The target is a putative nickel-responsive regulator from Halobacteria, and the binder is a minibinder of 65 residues.

Target sequence: MGVVSISMPDELEERIDTFADEHGYTGRSEVVREAVRNLMGEFEDKRLEDRELMAVVTVLFDYETTTVEEKMMHLRHDHESIVASNFHSHVGDRYCMELFVLEGQLEDISAFVGKVRATKDTLSVDYSVLPVDDINMFT

Starting binder sequence: DHEEEFRRYRKAVVVLSNMANPRVAEVKLEILAEAFEREGDGDDEASRQVRAALARARRRVRRRQ

Computed backbone of the complex, before any changes:
Amino acid sequence: MGVVSISMPDELEERIDTFADEHGYTGRSEVVREAVRNLMGEFEDKRLEDRELMAVVTVLFDYETTTVEEKMMHLRHDHESIVASNFHSHVGDRYCMELFVLEGQLEDISAFVGKVRATKDTLSVDYSVLPVDDINMFT
Amino acid sequence: DHEEEFRRYRKAVVVLSNMANPRVAEVKLEILAEAFEREGDGDDEASRQVRAALARARRRVRRRQ
Repeated sequence: MGVVSISMPDELEERIDTFADEHGYTGRSEVVREAVRNLMGEFEDKRLEDRELMAVVTVLFDYETTTVEEKMMHLRHDHESIVASNFHSHVGDRYCMELFVLEGQLEDISAFVGKVRATKDTLSVDYSVLPVDDINMFT
Repeated sequence: DHEEEFRRYRKAVVVLSNMANPRVAEVKLEILAEAFEREGDGDDEASRQVRAALARARRRVRRRQ
């Protein structure tokens, strides 16, 4: 059993403690361990391994946050081998959404999603993934 | 080419239609539809097929709400 120290914003630390109290966790460590296992498990689905996949990744951010848009442009170029298309749109008055259509292997898609999630100042990141063979059955 | 691009749009429609949250799926399908109309300028069969796929997916997603 190991003990590690992790730096985080004070606001996030407080939110973790509040979450633990509200949901019956014994403490901060239990919340963190479960969150890490869930995050790592997202890309360990055996049904997706060794198959050609298609994914749609969406990134929501504030209209005024131009650094996110610039970062998305860099990530698209750095991962051009799997980025089939991307679209930019406005949502309501204050938000932008970048939508990426990806086609490739699980390893490459998960690496891209991870870098998108690591981008500062996004409001939301989500994705949906299906094997190409399953998609072809419906098209 | 033209046909391959439109096949990609139809595949993206399927991926978005399988999202668990139908309200989110609807918004993303609307974004995709807007993008398609900005890039497409044709009234050919391939374009009509993409529009039909989008319309069907949006109706299906709305019924799930």

The structures described here, and every gain or loss in binding, come from computation; none was measured in the laboratory.

The first round takes the starting binder as its template and makes the mutation A to E at position 12. A12 sits in the binder's helix 1, where its small side chain just reaches the target's M54, V56 and V101. The mutation is predicted to impair binding strongly, and the template is kept. E12 has no reliably modelled position, so its contacts cannot be read. A likely reason is that a longer, charged side chain fits poorly beside three hydrophobic residues.

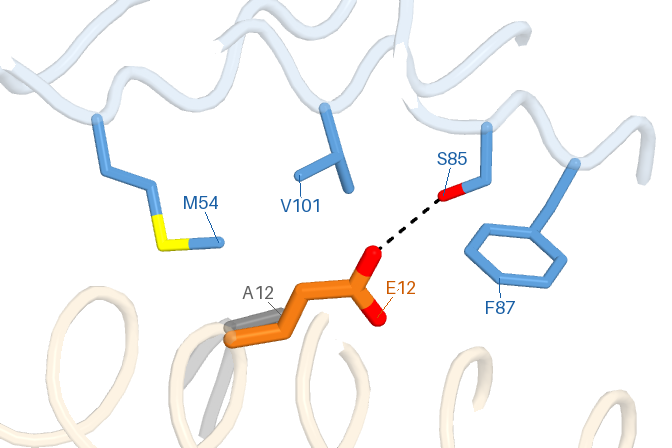
Mutation A12E in close-up, with the old side chain in gray, the new one in orange and the target's M54, S85, F87 and V101 in blue. Here and below, any dashes link polar atoms that lie close in one sampled model; a bond that most other predictions lack is treated as absent in the text.

The next round turns to position 11, also in helix 1, and changes K to F. In the template, K11 lies against the target's M54 and I135. The calculation disfavors the change, by a clear but not extreme margin, so K11 stays. The model does not place F11 with confidence either. An aromatic ring might have been expected to suit two hydrophobic neighbors, so the contacts do not explain the result; the loss of the lysine's positive charge may matter.

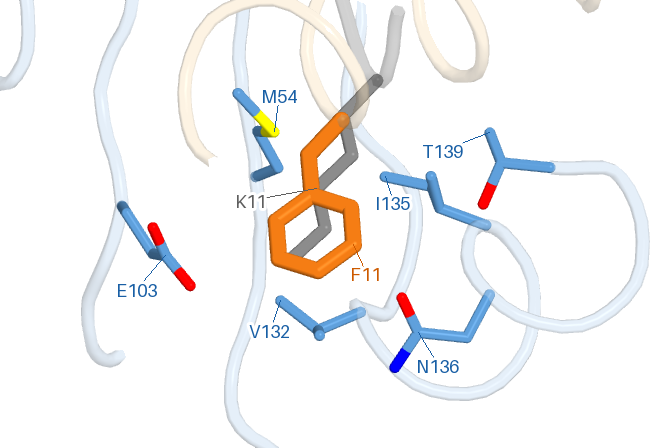
Mutation K11F, with the variant laid onto the earlier design's pose, near the target's M54, E103, V132, I135, N136 and T139.

At position 28, in helix 2, the mutation is K to S. K28 appears well employed: it hydrogen-bonds to the target's T58, packs against it, and forms a salt bridge with the target's D126. Even so, predicted affinity increases greatly with serine, and K28S becomes the new template. S28 itself only grazes the target's T58, M97 and L99. Elsewhere, the binder's R8 now packs on V101, M19 packs on D126, and V15 forms a hydrogen bond from its backbone to S128. One inference is that a small side chain here lets the rest of the binder settle better, which outweighs the lost polar contacts.

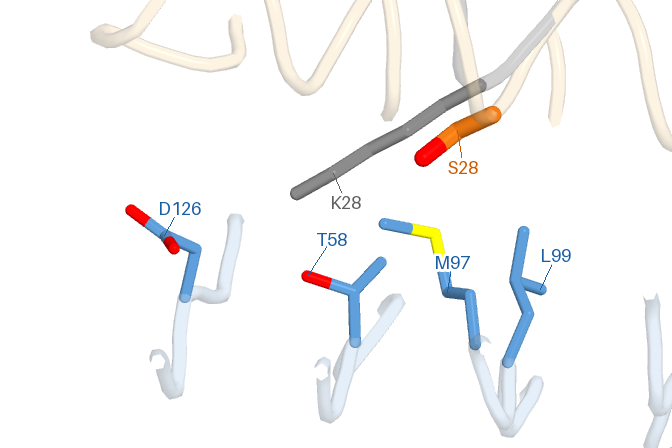
Mutation K28S in close-up, with the target's T58, M97, L99 and D126.

The following round makes the mutation M to R at position 19, in the loop after helix 1. M19 packs against the target's D126, Y127 and S128. Binding is predicted to be severely impaired, and the template does not change. R19 leaves all three residues and lies against L130 instead, while V15 loses its contact with A55 and its backbone hydrogen bond to S128, and N18 lets go of L130. Arginine could in principle pair with the acidic D126, but the model shows no such contact. The bulkier, charged side chain probably disturbs the packing around the loop.

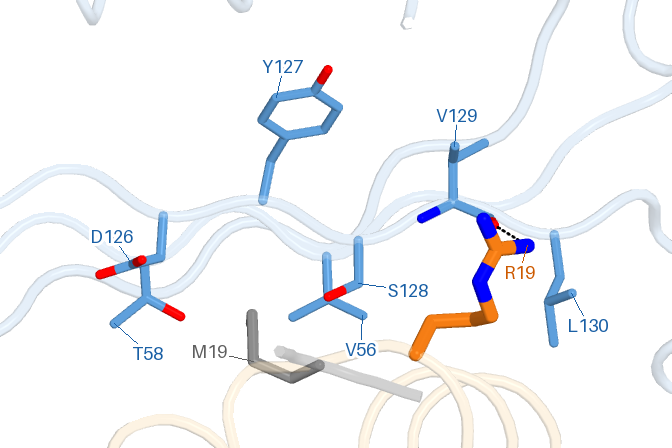
Mutation M19R in close-up, with the target's V56, T58, D126, Y127, S128, V129 and L130.

Position 24, near the start of helix 2, now changes from V to I. V24 packs on the target's T58 and D126. Predicted affinity hardly moves, and the template is retained. I24 keeps both contacts and adds one with M97. The two side chains are both hydrophobic and differ by a single carbon, which probably explains why so little changes.

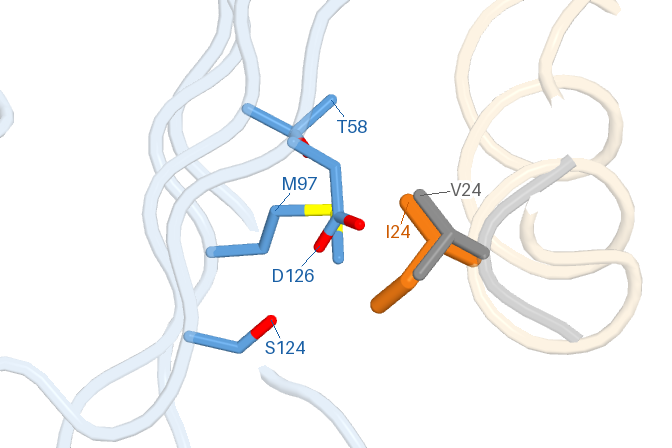
Mutation V24I in close-up, with the target's T58, M97, S124 and D126.

One turn further along helix 2, V27 packs on the target's V91 and M97, and this round replaces it, V to Y at position 27. The calculation neither favors nor disfavors the mutation to any real degree, so V27 remains. Y27 touches the same two residues. The site seems to have room for an aromatic ring, but the extra size brings no predicted benefit.

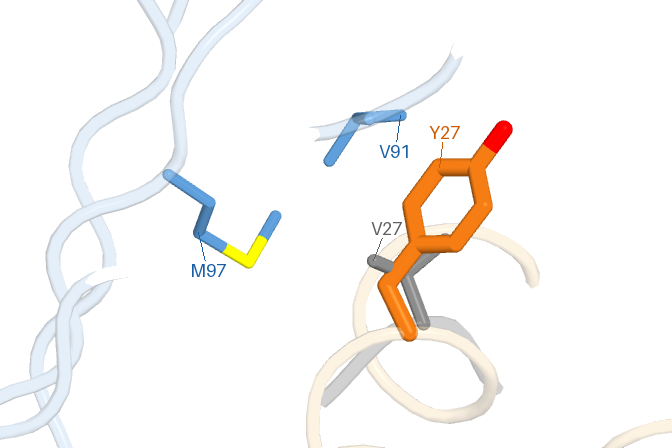
Mutation V27Y in close-up, with the target's V91 and M97.

Position 28 is then changed again, this time S to I. S28 makes only light contact with T58, M97 and L99 on the target, and isoleucine could offer them more hydrophobic surface. The mutation is strongly disfavored by the calculation, and S28 is kept. I28 does pack on all three residues, yet contacts are lost around it: A12 with V101, V27 with M97, and A35 with F87. The added bulk may gain local contact at the cost of the fit elsewhere.

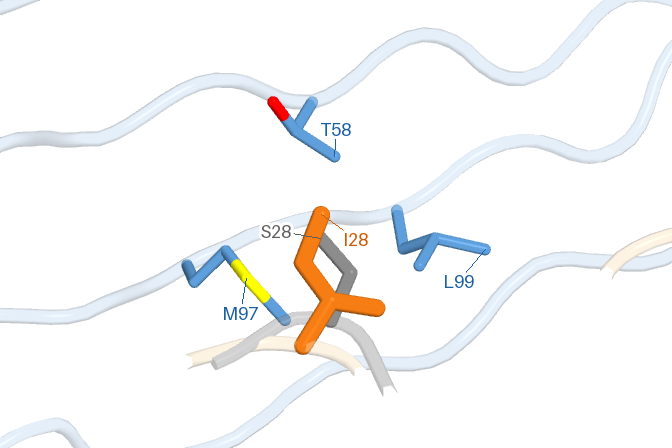
Mutation S28I in close-up, with the target's T58, M97 and L99.

The mutation L to A at position 32 trims a helix 2 side chain that packs on the target's F87. It is predicted to impair binding, a plain loss, and L32 stays in the template. A32 has no lasting contact with the target, and the neighboring I31 also loses its contact with F87. A new hydrogen bond from N18 to S128 does not make up for this. Alanine is probably too short to cover the aromatic ring of F87.

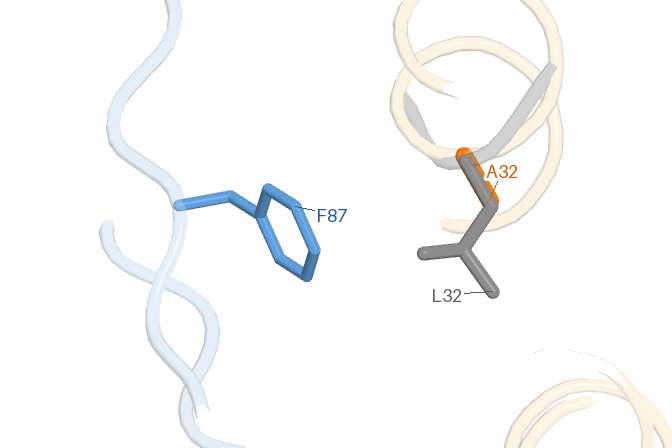
Mutation L32A in close-up, with the target's F87.

At position 15, in the middle of helix 1, V is changed to I. V15 is among the busiest binder residues: it packs on the target's M54, A55, V56, S128, L130 and I135, and its backbone hydrogen-bonds to S128. With isoleucine, predicted affinity decreases clearly, and the template keeps V15. I15 still packs on most of these residues but loses L130 and the backbone hydrogen bond, while A12 loses V101 and N18 loses L130. In so crowded a place, even one extra carbon may be too much.

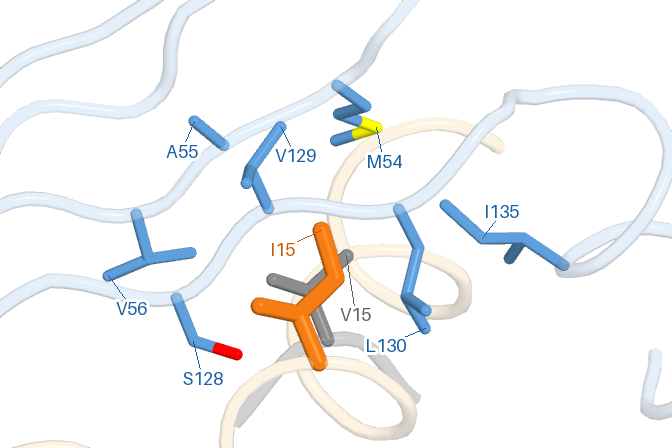
Mutation V15I in close-up, with the target's M54, A55, V56, S128, V129, L130 and I135.

R8, near the start of helix 1, packs on the target's A84 and V101 and hydrogen-bonds to S85. The mutation here is R to E at position 8, which reverses the charge. The calculation disfavors it clearly, and R8 is retained. E8 ends up close to the target's E103, another negative charge. Repulsion between the two is a likely cause, along with the loss of arginine's contacts.

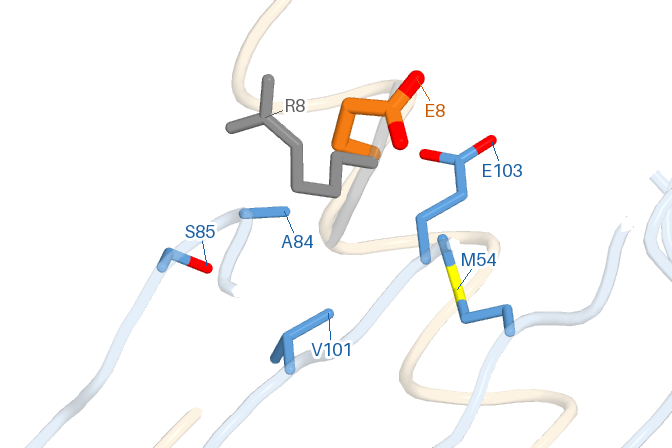
Mutation R8E in close-up, with the target's M54, A84, S85, V101 and E103.

The next mutation is S to Y at position 28, placing a large aromatic side chain where S28 lightly touches T58, M97 and L99. Binding is predicted to suffer badly, and serine is kept once more. Y28 packs on M97 and L99, and N18 gains a hydrogen bond to S128, but A12 loses V101, V15 loses L130 and I31 loses S89. As with isoleucine, better local contact goes with a poorer fit nearby, which again suggests that size is the difficulty.

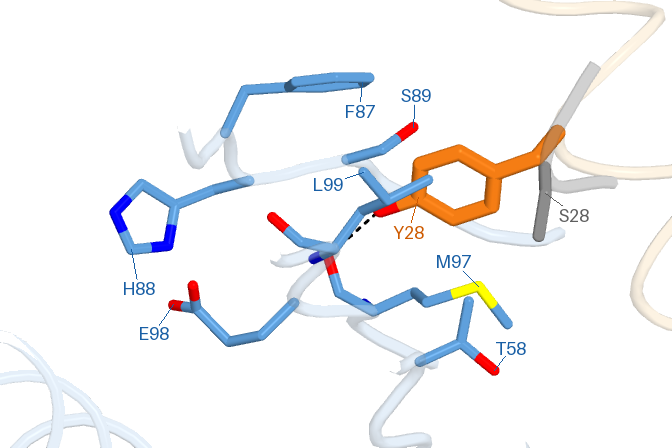
Mutation S28Y in close-up, with the target's T58, F87, H88, S89, M97, E98 and L99.

E34 lies in helix 2 but has no lasting contact with the target. The mutation is E to Y at position 34. Predicted affinity stays about where it was, and the template is unchanged. Y34 finds no steady partner on the target either, so a neutral result is unsurprising.

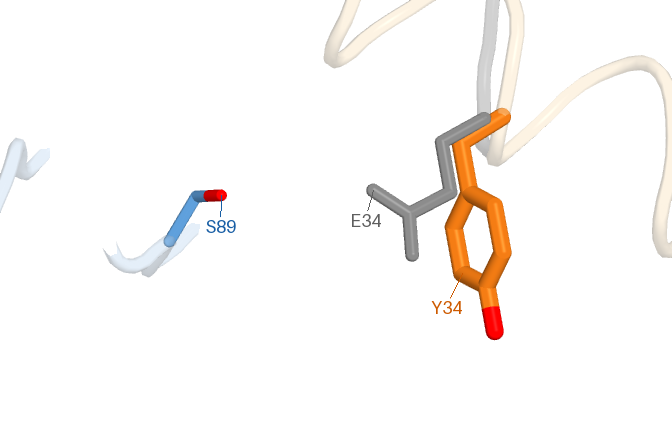
Mutation E34Y in close-up, with the target's S89.

The same position is tested with a smaller polar residue, E to N at position 34, starting from the same lack of contact. Again the calculation sees no meaningful difference, and E34 stays. N34 does not touch the target steadily. A35 loses its contact with F87, apparently at little predicted cost. Position 34 probably lies too far from the target for its chemistry to count for much.

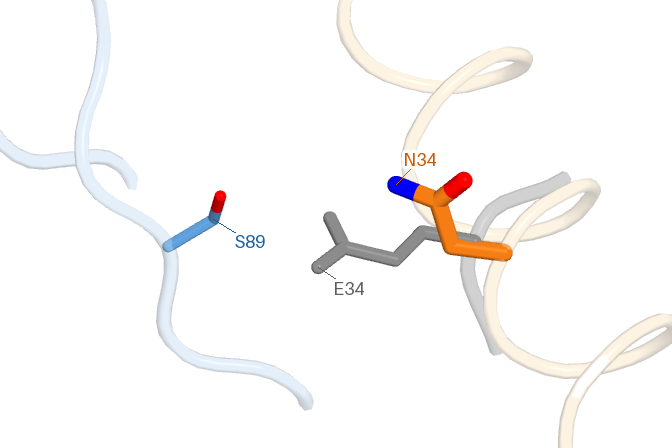
Mutation E34N in close-up, with the target's S89.

Position 24 is revisited with the mutation V to N. The template's V24 packs on T58 and D126, the second of which is acidic. This time the mutation is favored by the calculation, by a clear margin, and V24N joins K28S in the template. N24 hydrogen-bonds to D126 and packs against it, giving up T58. L32 also gains a contact with L99, while N18 loses L130. A polar side chain probably suits the charged D126 better than the purely hydrophobic valine or isoleucine does.

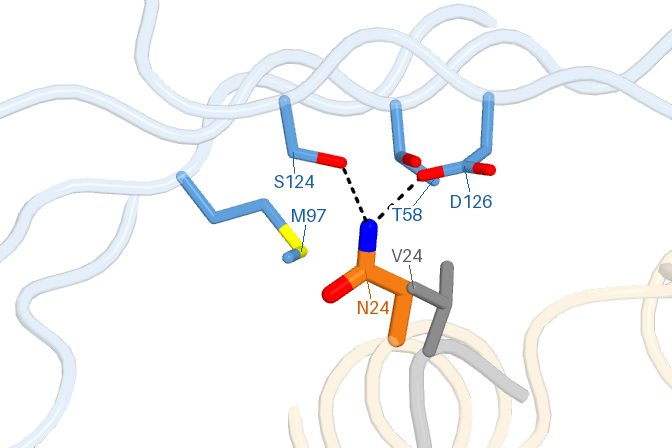
Mutation V24N in close-up, with the target's T58, M97, S124 and D126.

With N24 in place, position 28 is changed from S to Q, a longer side chain that is polar but uncharged. S28 still only brushes T58, M97 and L99. The mutation is predicted to impair binding greatly, and the template keeps S28. Q28 forms a hydrogen bond to T58 and packs on it. Some contacts appear, including V15 with V129 and I31 with V91, but V27 loses both V91 and M97. Polarity does not rescue a long side chain here, so length again looks like the more probable problem.

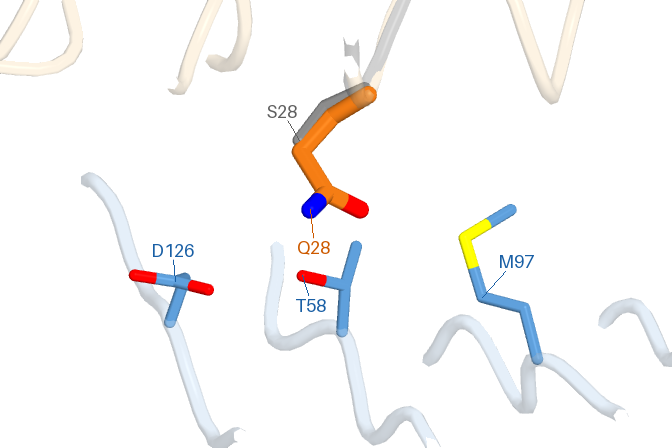
Mutation S28Q, with the old binder laid onto the new pose, near the target's T58, M97 and D126.

M to R at position 19 is now tried on the template that carries N24. As before, M19 packs on D126, Y127 and S128. Predicted affinity falls steeply, and M19 remains. R19 cannot be placed with confidence this time, so its contacts offer no explanation. The result agrees with the earlier round, and a large, charged side chain still seems a poor replacement for methionine in this loop.

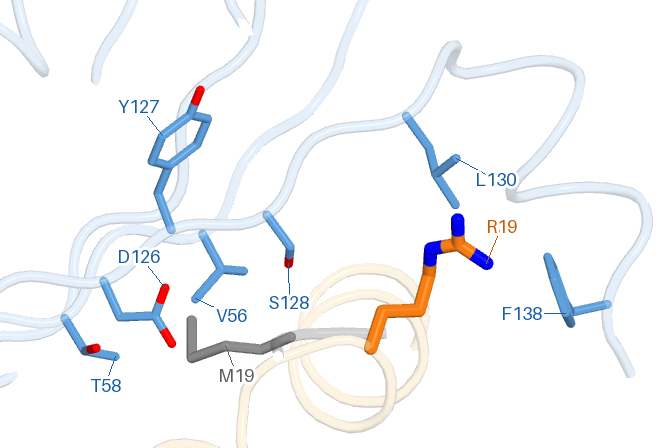
Mutation M19R on the template carrying N24, with the target's V56, T58, D126, Y127, S128, L130 and F138.

Toward the end of helix 2, E39 has no steady contact with the target, and the mutation is E to R at position 39. Despite the reversed charge, predicted binding is essentially unaffected, and the template stands. R39 makes no steady contact either. A few contacts shift elsewhere: R8 gains a hydrogen bond to S85, while L32 loses L99 and A35 loses F87. Distance from the target probably explains the small effect.

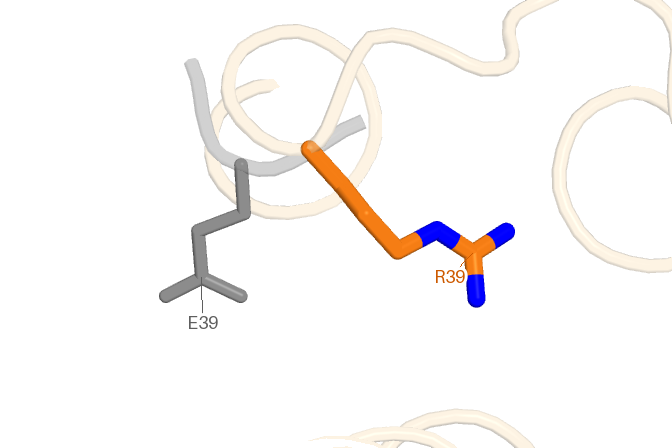
Mutation E39R, with the old binder laid onto the new pose and no target residue close enough to be drawn.

The last round repeats V to I at position 15, now with N24 present. V15 has the same six packing partners as before, M54, A55, V56, S128, L130 and I135, and the same backbone hydrogen bond to S128. The calculation disfavors isoleucine again, clearly though not drastically, and V15 is kept. I15 loses L130 and the backbone hydrogen bond, and A12 loses V101. The same losses on both templates support the idea that this site is too tight for a larger side chain.

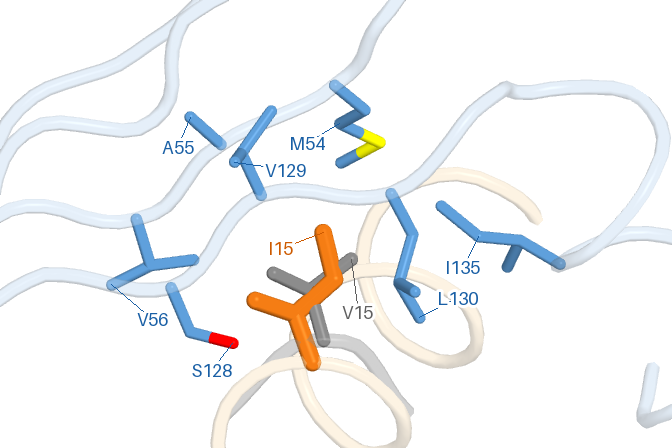
Mutation V15I on the template carrying N24, with the target's M54, A55, V56, S128, V129, L130 and I135.

The best design overall is therefore the starting binder with two mutations, K28S and V24N, and its predicted affinity is far better than that of the start.

Final binder sequence: DHEEEFRRYRKAVVVLSNMANPRNAEVSLEILAEAFEREGDGDDEASRQVRAALARARRRVRRRQ

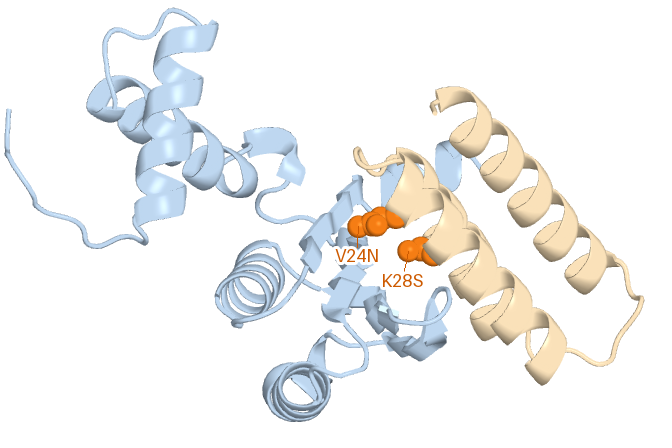
The whole final complex, with the target in pale blue, the binder in pale orange and the side chains that differ from the start, S28 and N24, as orange spheres.

Taken together, the predictions favor a binder that lays two helices against this target with a close, mostly hydrophobic fit. In helix 1, V15 carries much of the interface, and valine is preferred to isoleucine on both templates. A12 should probably stay small and uncharged, although glutamate changed size and charge together, so the two effects cannot be separated. K11 is preferred to phenylalanine for reasons that remain unclear. At position 8 a positive side chain suits the nearby E103, and a negative one should be avoided. In the loop, M19 is much preferred to arginine, even with the acidic D126 close by.

In helix 2, position 28 calls for a small side chain: serine is predicted to be far better than lysine, isoleucine, tyrosine or glutamine, whether or not the larger residue gains contacts of its own. Position 24 favors asparagine, which can hydrogen-bond to D126, over valine or isoleucine. Position 32 needs a side chain large enough to cover F87, as leucine does and alanine does not. Position 27 accepts valine or tyrosine about equally, and positions 34 and 39, which lack steady contact, tolerate quite different residues. Y9, V14, L16, I31 and A35 also touch the target in the final model, but they were never mutated, so their importance is only suggested by their contacts. The broader lesson is that adding contacts at one position does not ensure better predicted binding; what matters is whether the whole interface still fits.